Client: The target is bacterial phosphopantetheine adenylyltransferase.

Target sequence: MRRAVCPGSYDPVTNGHLDIIERASKLFDEVVVAVLINKSKKSLFSVEERLEMLREVTEPWPNVRIDAWHGLLVDYCRTNGIGAIVKGLRAVSDFDYELQMAQMNQQLSGVETMFMSTNPQYSFLASSLVKEVATYGGDVSDLVPAKIEQRLRERLAERA

Starting nanobody: QVQLVESGGGLVQAGGSLRLSCAASESISSFYMVGWFRQAPGPEREFVATINLRVDIKYYRNSVKGRFTISRDNAKNTVYLQMNNMKPEDTAVYYCAAIRDIGGFRPSDYDYWGQGTQVTVSS

The two are predicted to dock like this:
Amino acid sequence: MRRAVCPGSYDPVTNGHLDIIERASKLFDEVVVAVLINKSKKSLFSVEERLEMLREVTEPWPNVRIDAWHGLLVDYCRTNGIGAIVKGLRAVSDFDYELQMAQMNQQLSGVETMFMSTNPQYSFLASSLVKEVATYGGDVSDLVPAKIEQRLRERLAERA
Amino acid sequence: QVQLVESGGGLVQAGGSLRLSCAASESISSFYMVGWFRQAPGPEREFVATINLRVDIKYYRNSVKGRFTISRDNAKNTVYLQMNNMKPEDTAVYYCAAIRDIGGFRPSDYDYWGQGTQVTVSS
């Protein structure tokens, strides 16, 4: 079985993330969307909330599974029989850094990294941009699913 | 030969509480995820709650958040579902399920199943 991982913070999940996850689901027998837990990083949503949002928006894809992990991504891959890390590329400068990381991960555990060019519409989209735009009342309806937009606005209103 | 045995089902009035138990024939630490699903009259089981036993993270269906709590007792090889403030729409057969691999929120994501226990909430 060919299993791949799409790792990230997903705080929250964006349409850019979903583009990559959907395309990966067509190339692998199974895709794991892994929320990487970073205890030293402030997040807008709890790990549990992020997993719930991912469950809702990936429901149409039966070969996509949702999980969370803390620790080295390469250890997660080895433990769970994951042969490929799938990452979206947004800019050329990101590629140089990501190539260095991919080579290190291959050396550490033998896991391969597959790069997918992002949909040009989402080439600069990140969760941090979505959060910033929404914090100042900007329209994020084209950047995240409607259910995610609603949760984002509610959470930001609570913190205001 | 993994066996999961549910208990604690029964009849309860709306607003009441029940605690379901799922006893495993082996250490629950051998599983990656354990969860509860339910089936009302109709074709499909639906996700209720799961626990990832590696990182101790719990997941809940939206309609039960704040009312239901999943927990575990490793010494008894048992996973619990505490169901508070129950509603007629919670009426269903409740199933315990487990998997040794990355699970999920779909019945098809799980390999081992109990026989089910009936829960009925009267108005």

Consultant: Every structure and binding outcome here is predicted from a modeled interface, not measured.

Client: Numbering sequentially along each chain, the first variant makes the binder edits Asn52Ile in CDR2 and Gly104Arg in CDR3. Asn52 hydrogen-bonds to target Asp67, while Gly104 has no lasting contact. What happens?

Consultant: Computed binding goes down sharply, and no reliable bound arrangement emerges. Losing the hydrogen bond may be costly in this setting, but either edit could be responsible. The starting design remains the template, the design that edits build on.

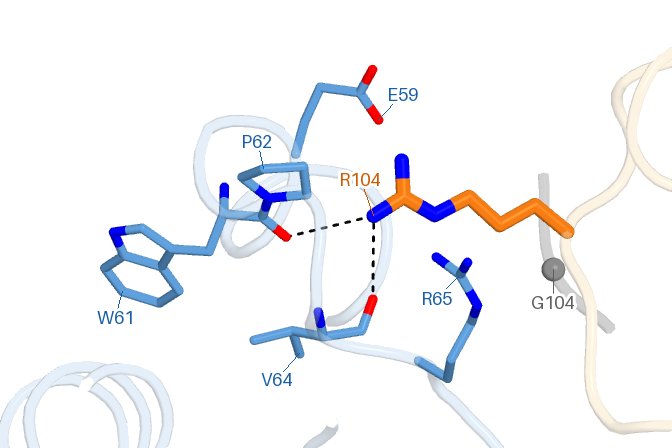
Gly104Arg near target Glu59, Pro62 and Val64, with the old side chain gray, the new one orange and target residues blue. Throughout, dashed lines are the polar contacts of just the one model drawn; the text follows the consensus of the predictions, so the two can differ.

Client: What about Gly104Arg with Val34Ile in CDR1 and Ser108Glu in CDR3? None of the old residues steadily touches the target.

Consultant: Computed binding is essentially unchanged, so the template stays. Arg104 hydrogen-bonds to the target backbone at Glu59, Trp61, Pro62 and Val64, while the other two make no steady contact. Added contacts need not bring a net gain.

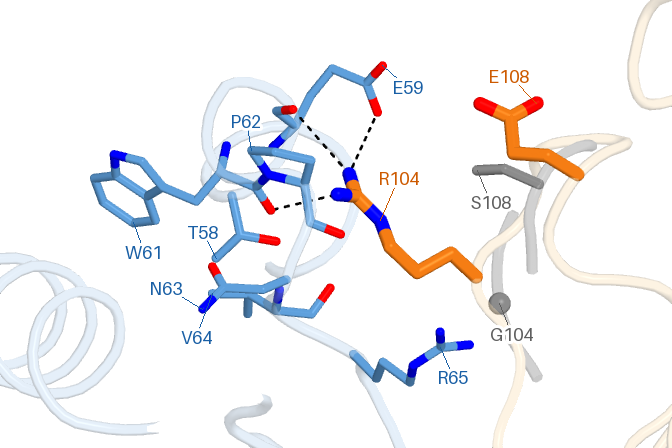
Gly104Arg and Ser108Glu, with target residues including Glu59, Pro62 and Arg65.

Client: Next come Lys58His, Arg106Phe and Asp109Glu. In CDR2, Lys58 grazes target Glu48. In CDR3, Arg106 hydrogen-bonds to the backbone of target Thr58, Glu59 and Val64, and Asp109 forms a salt bridge with target Arg65.

Consultant: The calculation strongly disfavors this set and cannot place the binder confidently. Phenylalanine cannot donate arginine's side-chain hydrogen bonds, a plausible cause, though the other edits may contribute.

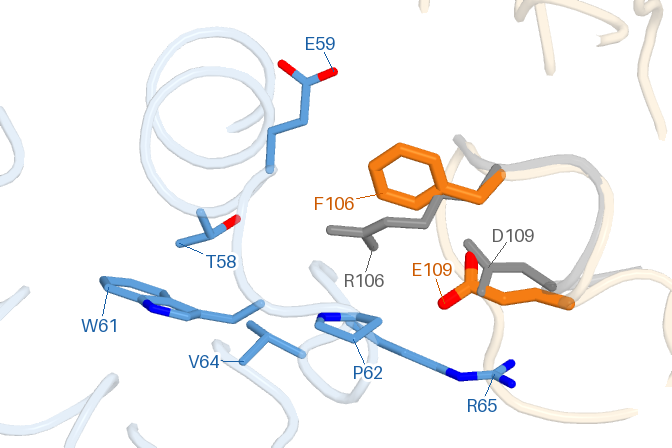
Arg106Phe and Asp109Glu laid onto the template's pose, near target Thr58, Glu59, Val64 and Arg65.

Client: And Lys58Thr, Ile99Ala, Gly104Arg and Phe105Trp? Lys58 and CDR3's Ile99 only brush target Glu48 and Arg65, respectively. Gly104 has no steady partner, and Phe105 rests against target Arg55.

Consultant: Computed binding goes up, and all four edits enter the template. Arg104 forms a salt bridge with target Glu59 and hydrogen-bonds to the backbone of target Pro62 and Val64. Binder Arg106 also pairs with Glu59, and Trp105 keeps the Arg55 contact. Charge pairing and a broader ring may both help, but no edit is isolated.

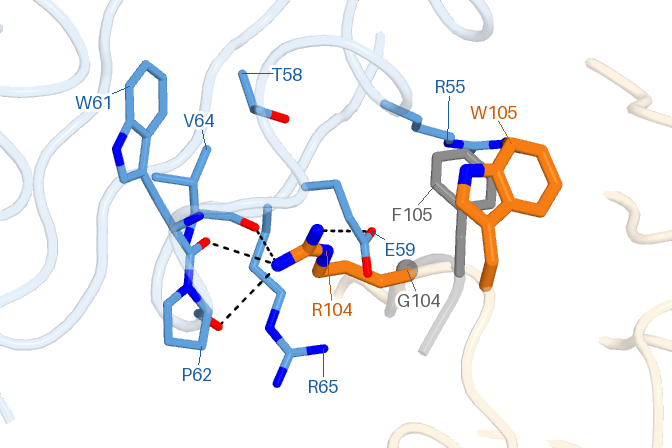
Gly104Arg and Phe105Trp beside target Arg55, Glu59, Pro62 and Val64.

Client: How does Asn52Ile fare alone, replacing a hydrogen-bond partner of target Asp67?

Consultant: It sends computed binding steeply down, leaving no dependable pose. This template seems to rely on the polar contact, which isoleucine's hydrocarbon side chain cannot supply.

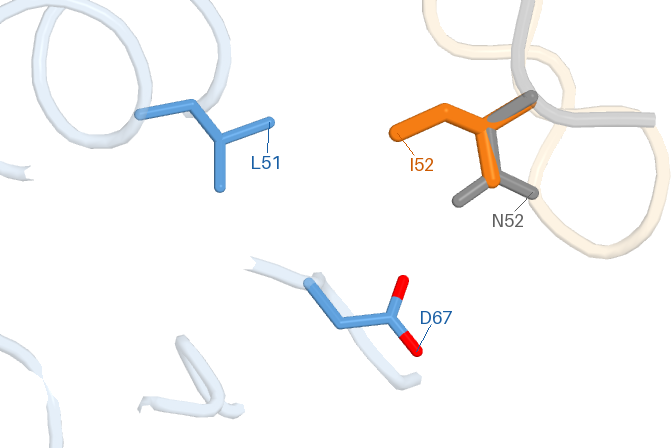
Asn52Ile beside target Leu51 and Asp67.

Client: Consider Tyr32Phe with Val55Met. Tyr32 in CDR1 lies against target Asp67 and hydrogen-bonds to it, and Val55 in CDR2 skims target Ala68, Trp69 and His70.

Consultant: The pair is heavily disfavored by the calculation, and the binder's placement becomes uncertain. Removing the hydroxyl probably costs the bond to Asp67, although the longer methionine could also fit poorly.

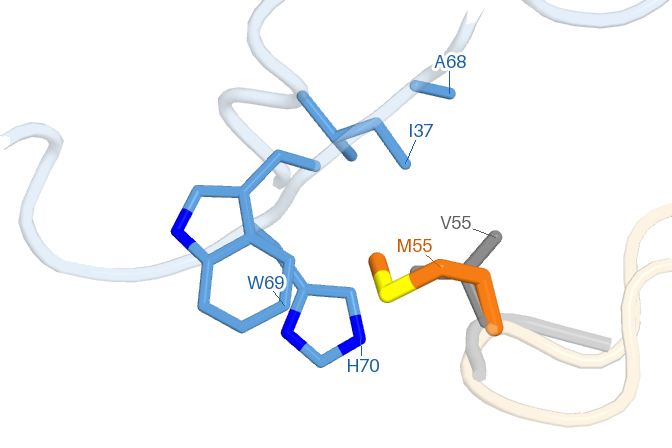
Val55Met laid onto the template's pose, near target Ile37, Ala68, Trp69 and His70.

Client: What of Tyr32His, Ile57Val and Ser108Glu? Tyr32 bonds to target Asp67, Ile57 in CDR2 sits against target Val47 and Glu48, and Ser108 has no regular contact.

Consultant: The calculation favors this variant, which becomes the template. His32 keeps the hydrogen bond, Val57 keeps both neighbors, and Glu108 finds no steady partner. Binder Val55 gains target Ile37, while Arg106 loses its salt bridge. Smaller side chains may let the loops settle better, though the credit cannot be divided.

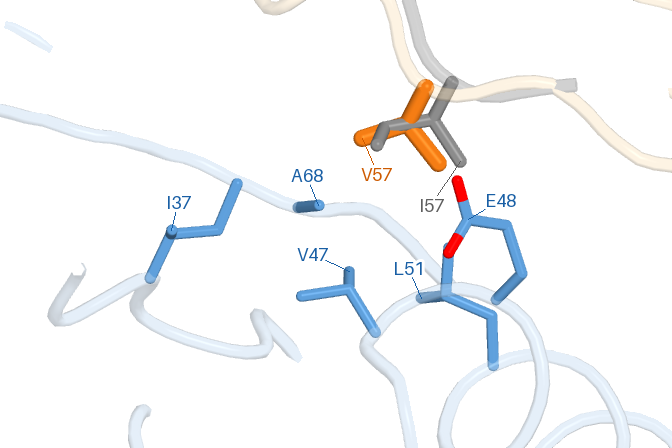
Ile57Val among target Ile37, Val47, Glu48 and Leu51.

Client: Arg54Ser changes a CDR2 residue that lightly touches target Trp69 and Thr79. Does it matter?

Consultant: Computed binding holds level, and the edit is not kept. Ser54 still brushes Trp69, and binder Trp105 picks up target Leu51. The arginine's length and charge appear to contribute little here.

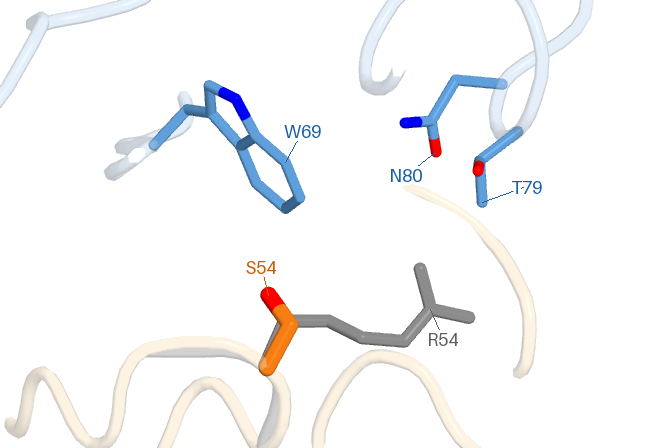
Arg54Ser near target Trp69, Thr79 and Asn80.

Client: Now Val55Ile, Val57Tyr and Tyr59Pro, all in CDR2. Val55 contacts target Ile37, Ala68 and Trp69, and Val57 contacts target Val47 and Glu48. Tyr59 lies against target Glu52 and Arg55, hydrogen-bonding to the latter.

Consultant: Computed binding goes down. Tyr57 hydrogen-bonds to Glu52 but leaves Val47, Ile55 retains only Ala68, and Pro59 touches Arg55 without the hydrogen bond. Binder Lys65 also ends up near the like-charged Arg55. Bulkier residues may disturb the fit, or proline may strain the backbone.

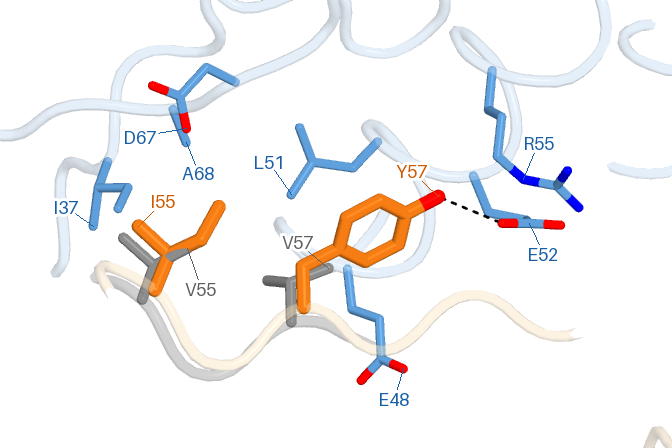
Val57Tyr and Val55Ile near target Glu48, Glu52 and Ala68, with the old binder laid onto the new pose.

Client: What does Val34Ile do by itself? Val34 has no persistent target contact.

Consultant: Computed binding rises, so Ile34 joins the template. It has no steady contact either, but binder Asn62 gains a hydrogen bond to target Glu52, Gly103 bonds backbone to backbone with target Ile66, and Trp105 meets target Leu51. The extra bulk may act indirectly by adjusting how the loops sit.

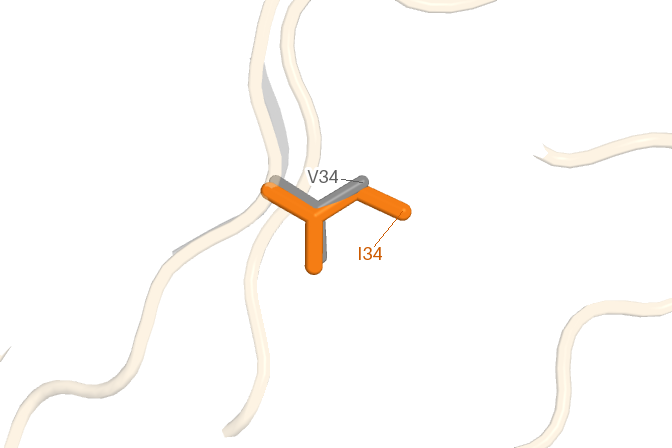
Val34Ile, with no target residue near enough to draw.

Client: Take Tyr59Leu, Ile102Val and Arg104Met. Tyr59 now touches target Glu48 and Glu52, and CDR3's Ile102 nestles among target Val32, Arg65, Asp67 and Asn80. Arg104 hydrogen-bonds with target Arg55, Thr58 and Val64.

Consultant: The calculation shows no real preference, so the template stands. Val102 keeps the same neighbors, and Leu59 and Met104 both reach target Leu51. The hydrogen bonds from binder positions 62, 103 and 104 disappear, while Arg106 gains one to target Pro62's backbone. Hydrophobic packing may offset the polar losses.

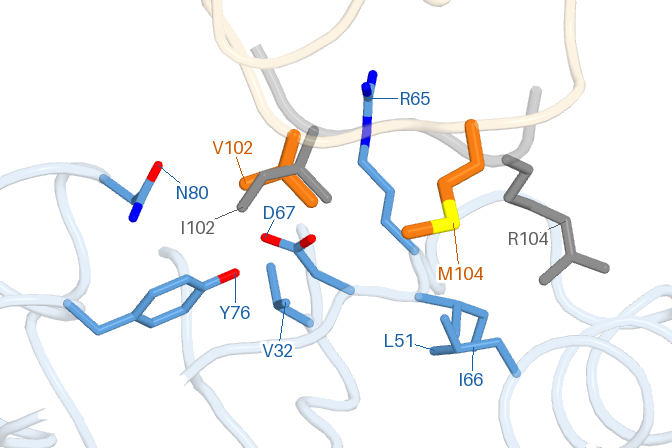
Ile102Val and Arg104Met with target Val32, Leu51, Arg65 and Asp67.

Client: How about Val57Leu, Thr58Arg and Asp109Lys? Val57 contacts target Val47, Thr58 grazes target Glu48, and Asp109 pairs with target Arg65.

Consultant: There is a large drop in computed binding. Positions 57 and 58 keep their contacts, but Lys109 loses the salt bridge and merely brushes target Pro62. Binder Gly103 also loses its backbone bond. Reversing the charge near Arg65 is the likeliest cause, even though binder Asp101 now pairs with that arginine.

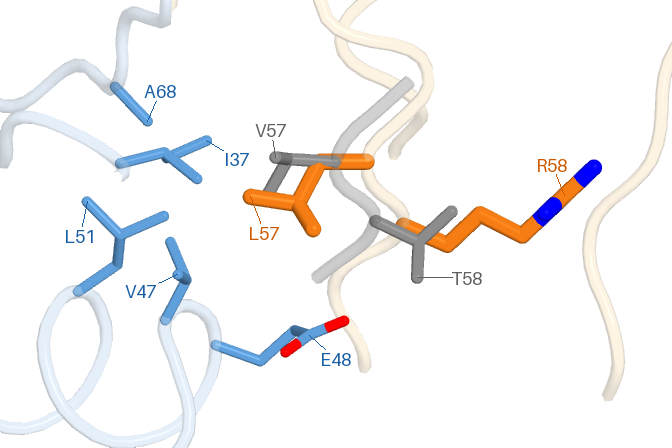
Val57Leu and Thr58Arg near target Val47, Glu48 and Leu51.

Client: And His32Tyr with Arg106Tyr? His32 hydrogen-bonds to target Asp67, and Arg106 now only skims target Pro62.

Consultant: This combination is strongly disfavored by the calculation. Tyr32 keeps the bond and adds target Asn80, while Tyr106 has no steady contact. Binder Asn62, Gly103 and Arg104 each lose a hydrogen bond. Earlier templates accommodate Tyr32, so suspicion leans toward position 106, but its sparse contacts do not explain so large a fall.

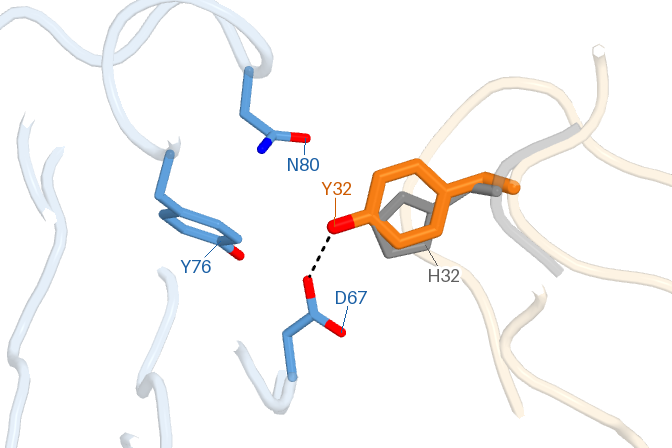
His32Tyr beside target Asp67, Tyr76 and Asn80.

Client: Suppose Arg106Tyr comes with Trp105Tyr. Arg106 brushes target Pro62, and Trp105 spans target Leu51, Arg55 and Ile66.

Consultant: Computed binding goes down. Tyr105 retains only Arg55, Tyr106 just reaches target Glu59, and the same hydrogen bonds are lost, though Arg104 gains one to Pro62's backbone. The smaller ring probably covers this patch less well, but Arg106Tyr may share the blame.

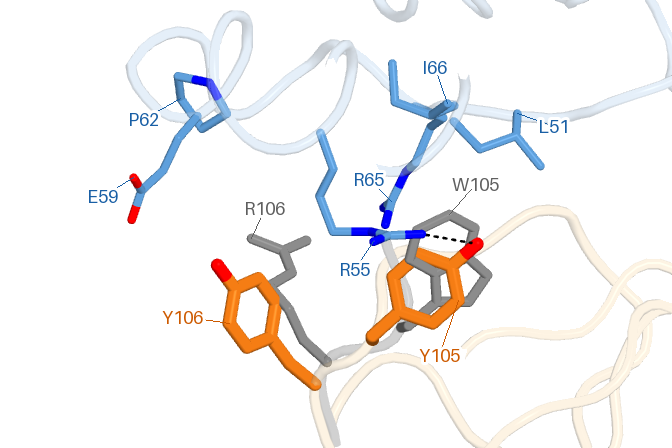
Trp105Tyr and Arg106Tyr with target Leu51, Arg55, Glu59 and Ile66.

Client: Next is Met33Asp with Asn52Ile. Met33 in CDR1 has no steady target contact, and Asn52 still hydrogen-bonds to target Asp67.

Consultant: Computed binding goes up, and both edits are carried forward. Asp33 has no steady partner, and Ile52 only grazes target Leu51, Asp67 and Ala68, so the contacts do not explain the gain. Asn52Ile alone is strongly disfavored on an earlier template, which suggests that Asp33, the edits adopted since, or both change what position 52 tolerates.

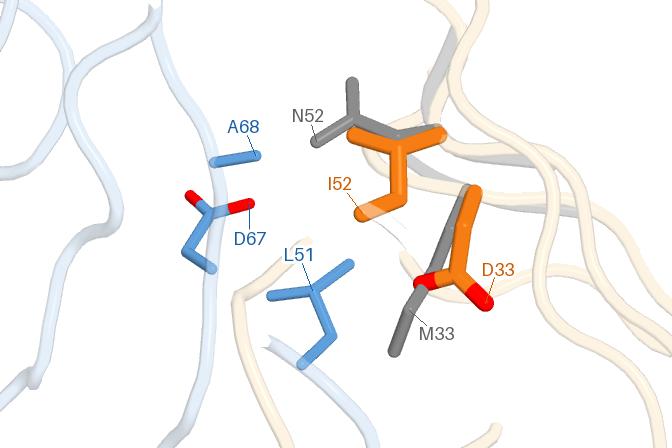
Asn52Ile and Met33Asp with target Leu51, Asp67 and Ala68.

Client: What follows from Arg54Lys, with Arg54 now lying against target Trp69?

Consultant: Computed binding hardly moves, and Arg54 stays. Lysine makes the same contact, presumably because either long side chain can rest on the ring.

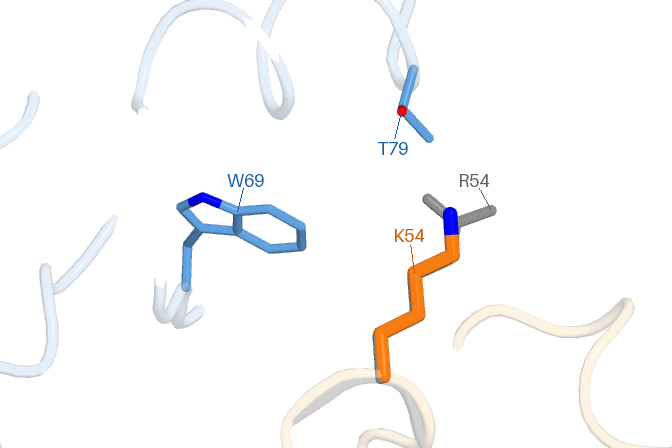
Arg54Lys beside target Trp69 and Thr79.

Client: And Tyr59Arg? Tyr59 currently covers target Leu51, Glu52 and Arg55.

Consultant: The calculation rates it about even, leaving the template unchanged. Arg59 keeps Leu51 and forms a salt bridge with Glu52, but sits near the positive Arg55. Binder Asn62 and Lys65 lose their bonds to Glu52, so the new pairing seems only to replace existing ones.

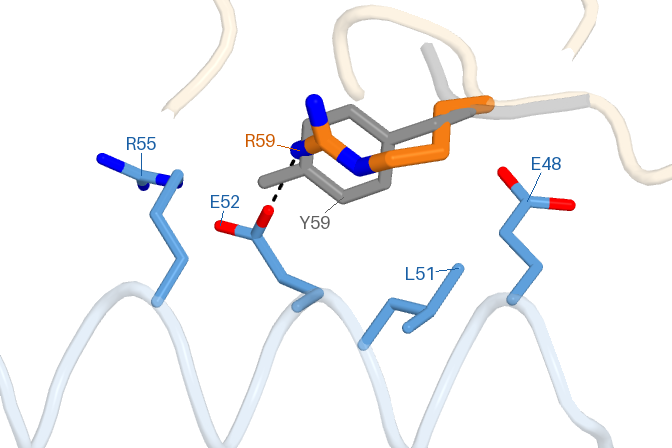
Tyr59Arg among target Glu48, Leu51, Glu52 and Arg55.

Client: Which design is best overall?

Consultant: It carries Tyr32His, Met33Asp, Val34Ile, Asn52Ile, Ile57Val, Lys58Thr, Ile99Ala, Gly104Arg, Phe105Trp and Ser108Glu. Its computed binding is far above the start's, and its interface is predicted with confidence.

Final sequence: QVQLVESGGGLVQAGGSLRLSCAASESISSFHDIGWFRQAPGPEREFVATIILRVDVTYYRNSVKGRFTISRDNAKNTVYLQMNNMKPEDTAVYYCAAARDIGRWRPEDYDYWGQGTQVTVSS

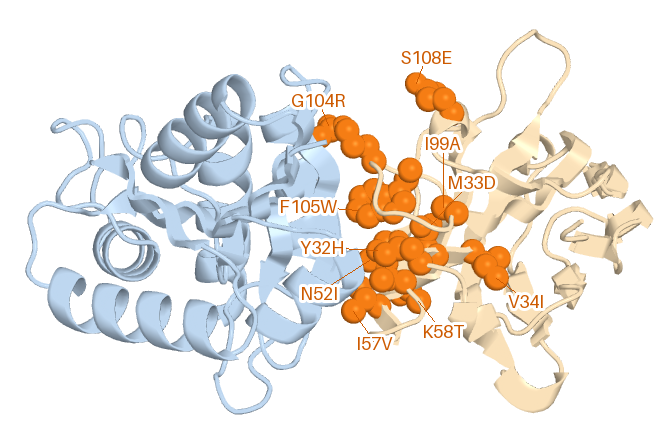
The whole final complex, with the target pale blue, the binder pale orange and side chains that differ from the start as orange spheres.

Client: So what does this target want from a binder?

Consultant: The predictions favor a CDR3 that combines packing with polar bonds. Isoleucine or valine at 102 fits against target Val32 and Arg65, Gly103 pairs with the backbone of target Ile66, and a broad tryptophan at 105 covers target Leu51 and Arg55. Acidic residues at 101 and 109 meet target Arg3 and Arg65. Arg104 bonds to the target backbone, although methionine is tolerated in one combination.

Elsewhere, they favor a hydrogen-bonding side chain at 32 for target Asp67, isoleucine at 34, and compact valines at 55 and 57 against target Ala68 and Val47. Framework Asn62 and Lys65 engage target Glu52, while binder positions 54 and 59 accept some variety.

The edits to avoid, each seen only in disfavored combinations, are aromatics at 106, lysine at 109, phenylalanine at 32 and proline at 59. Position 52 depends on its surroundings: the predictions favor isoleucine there only on the later template, together with Asp33.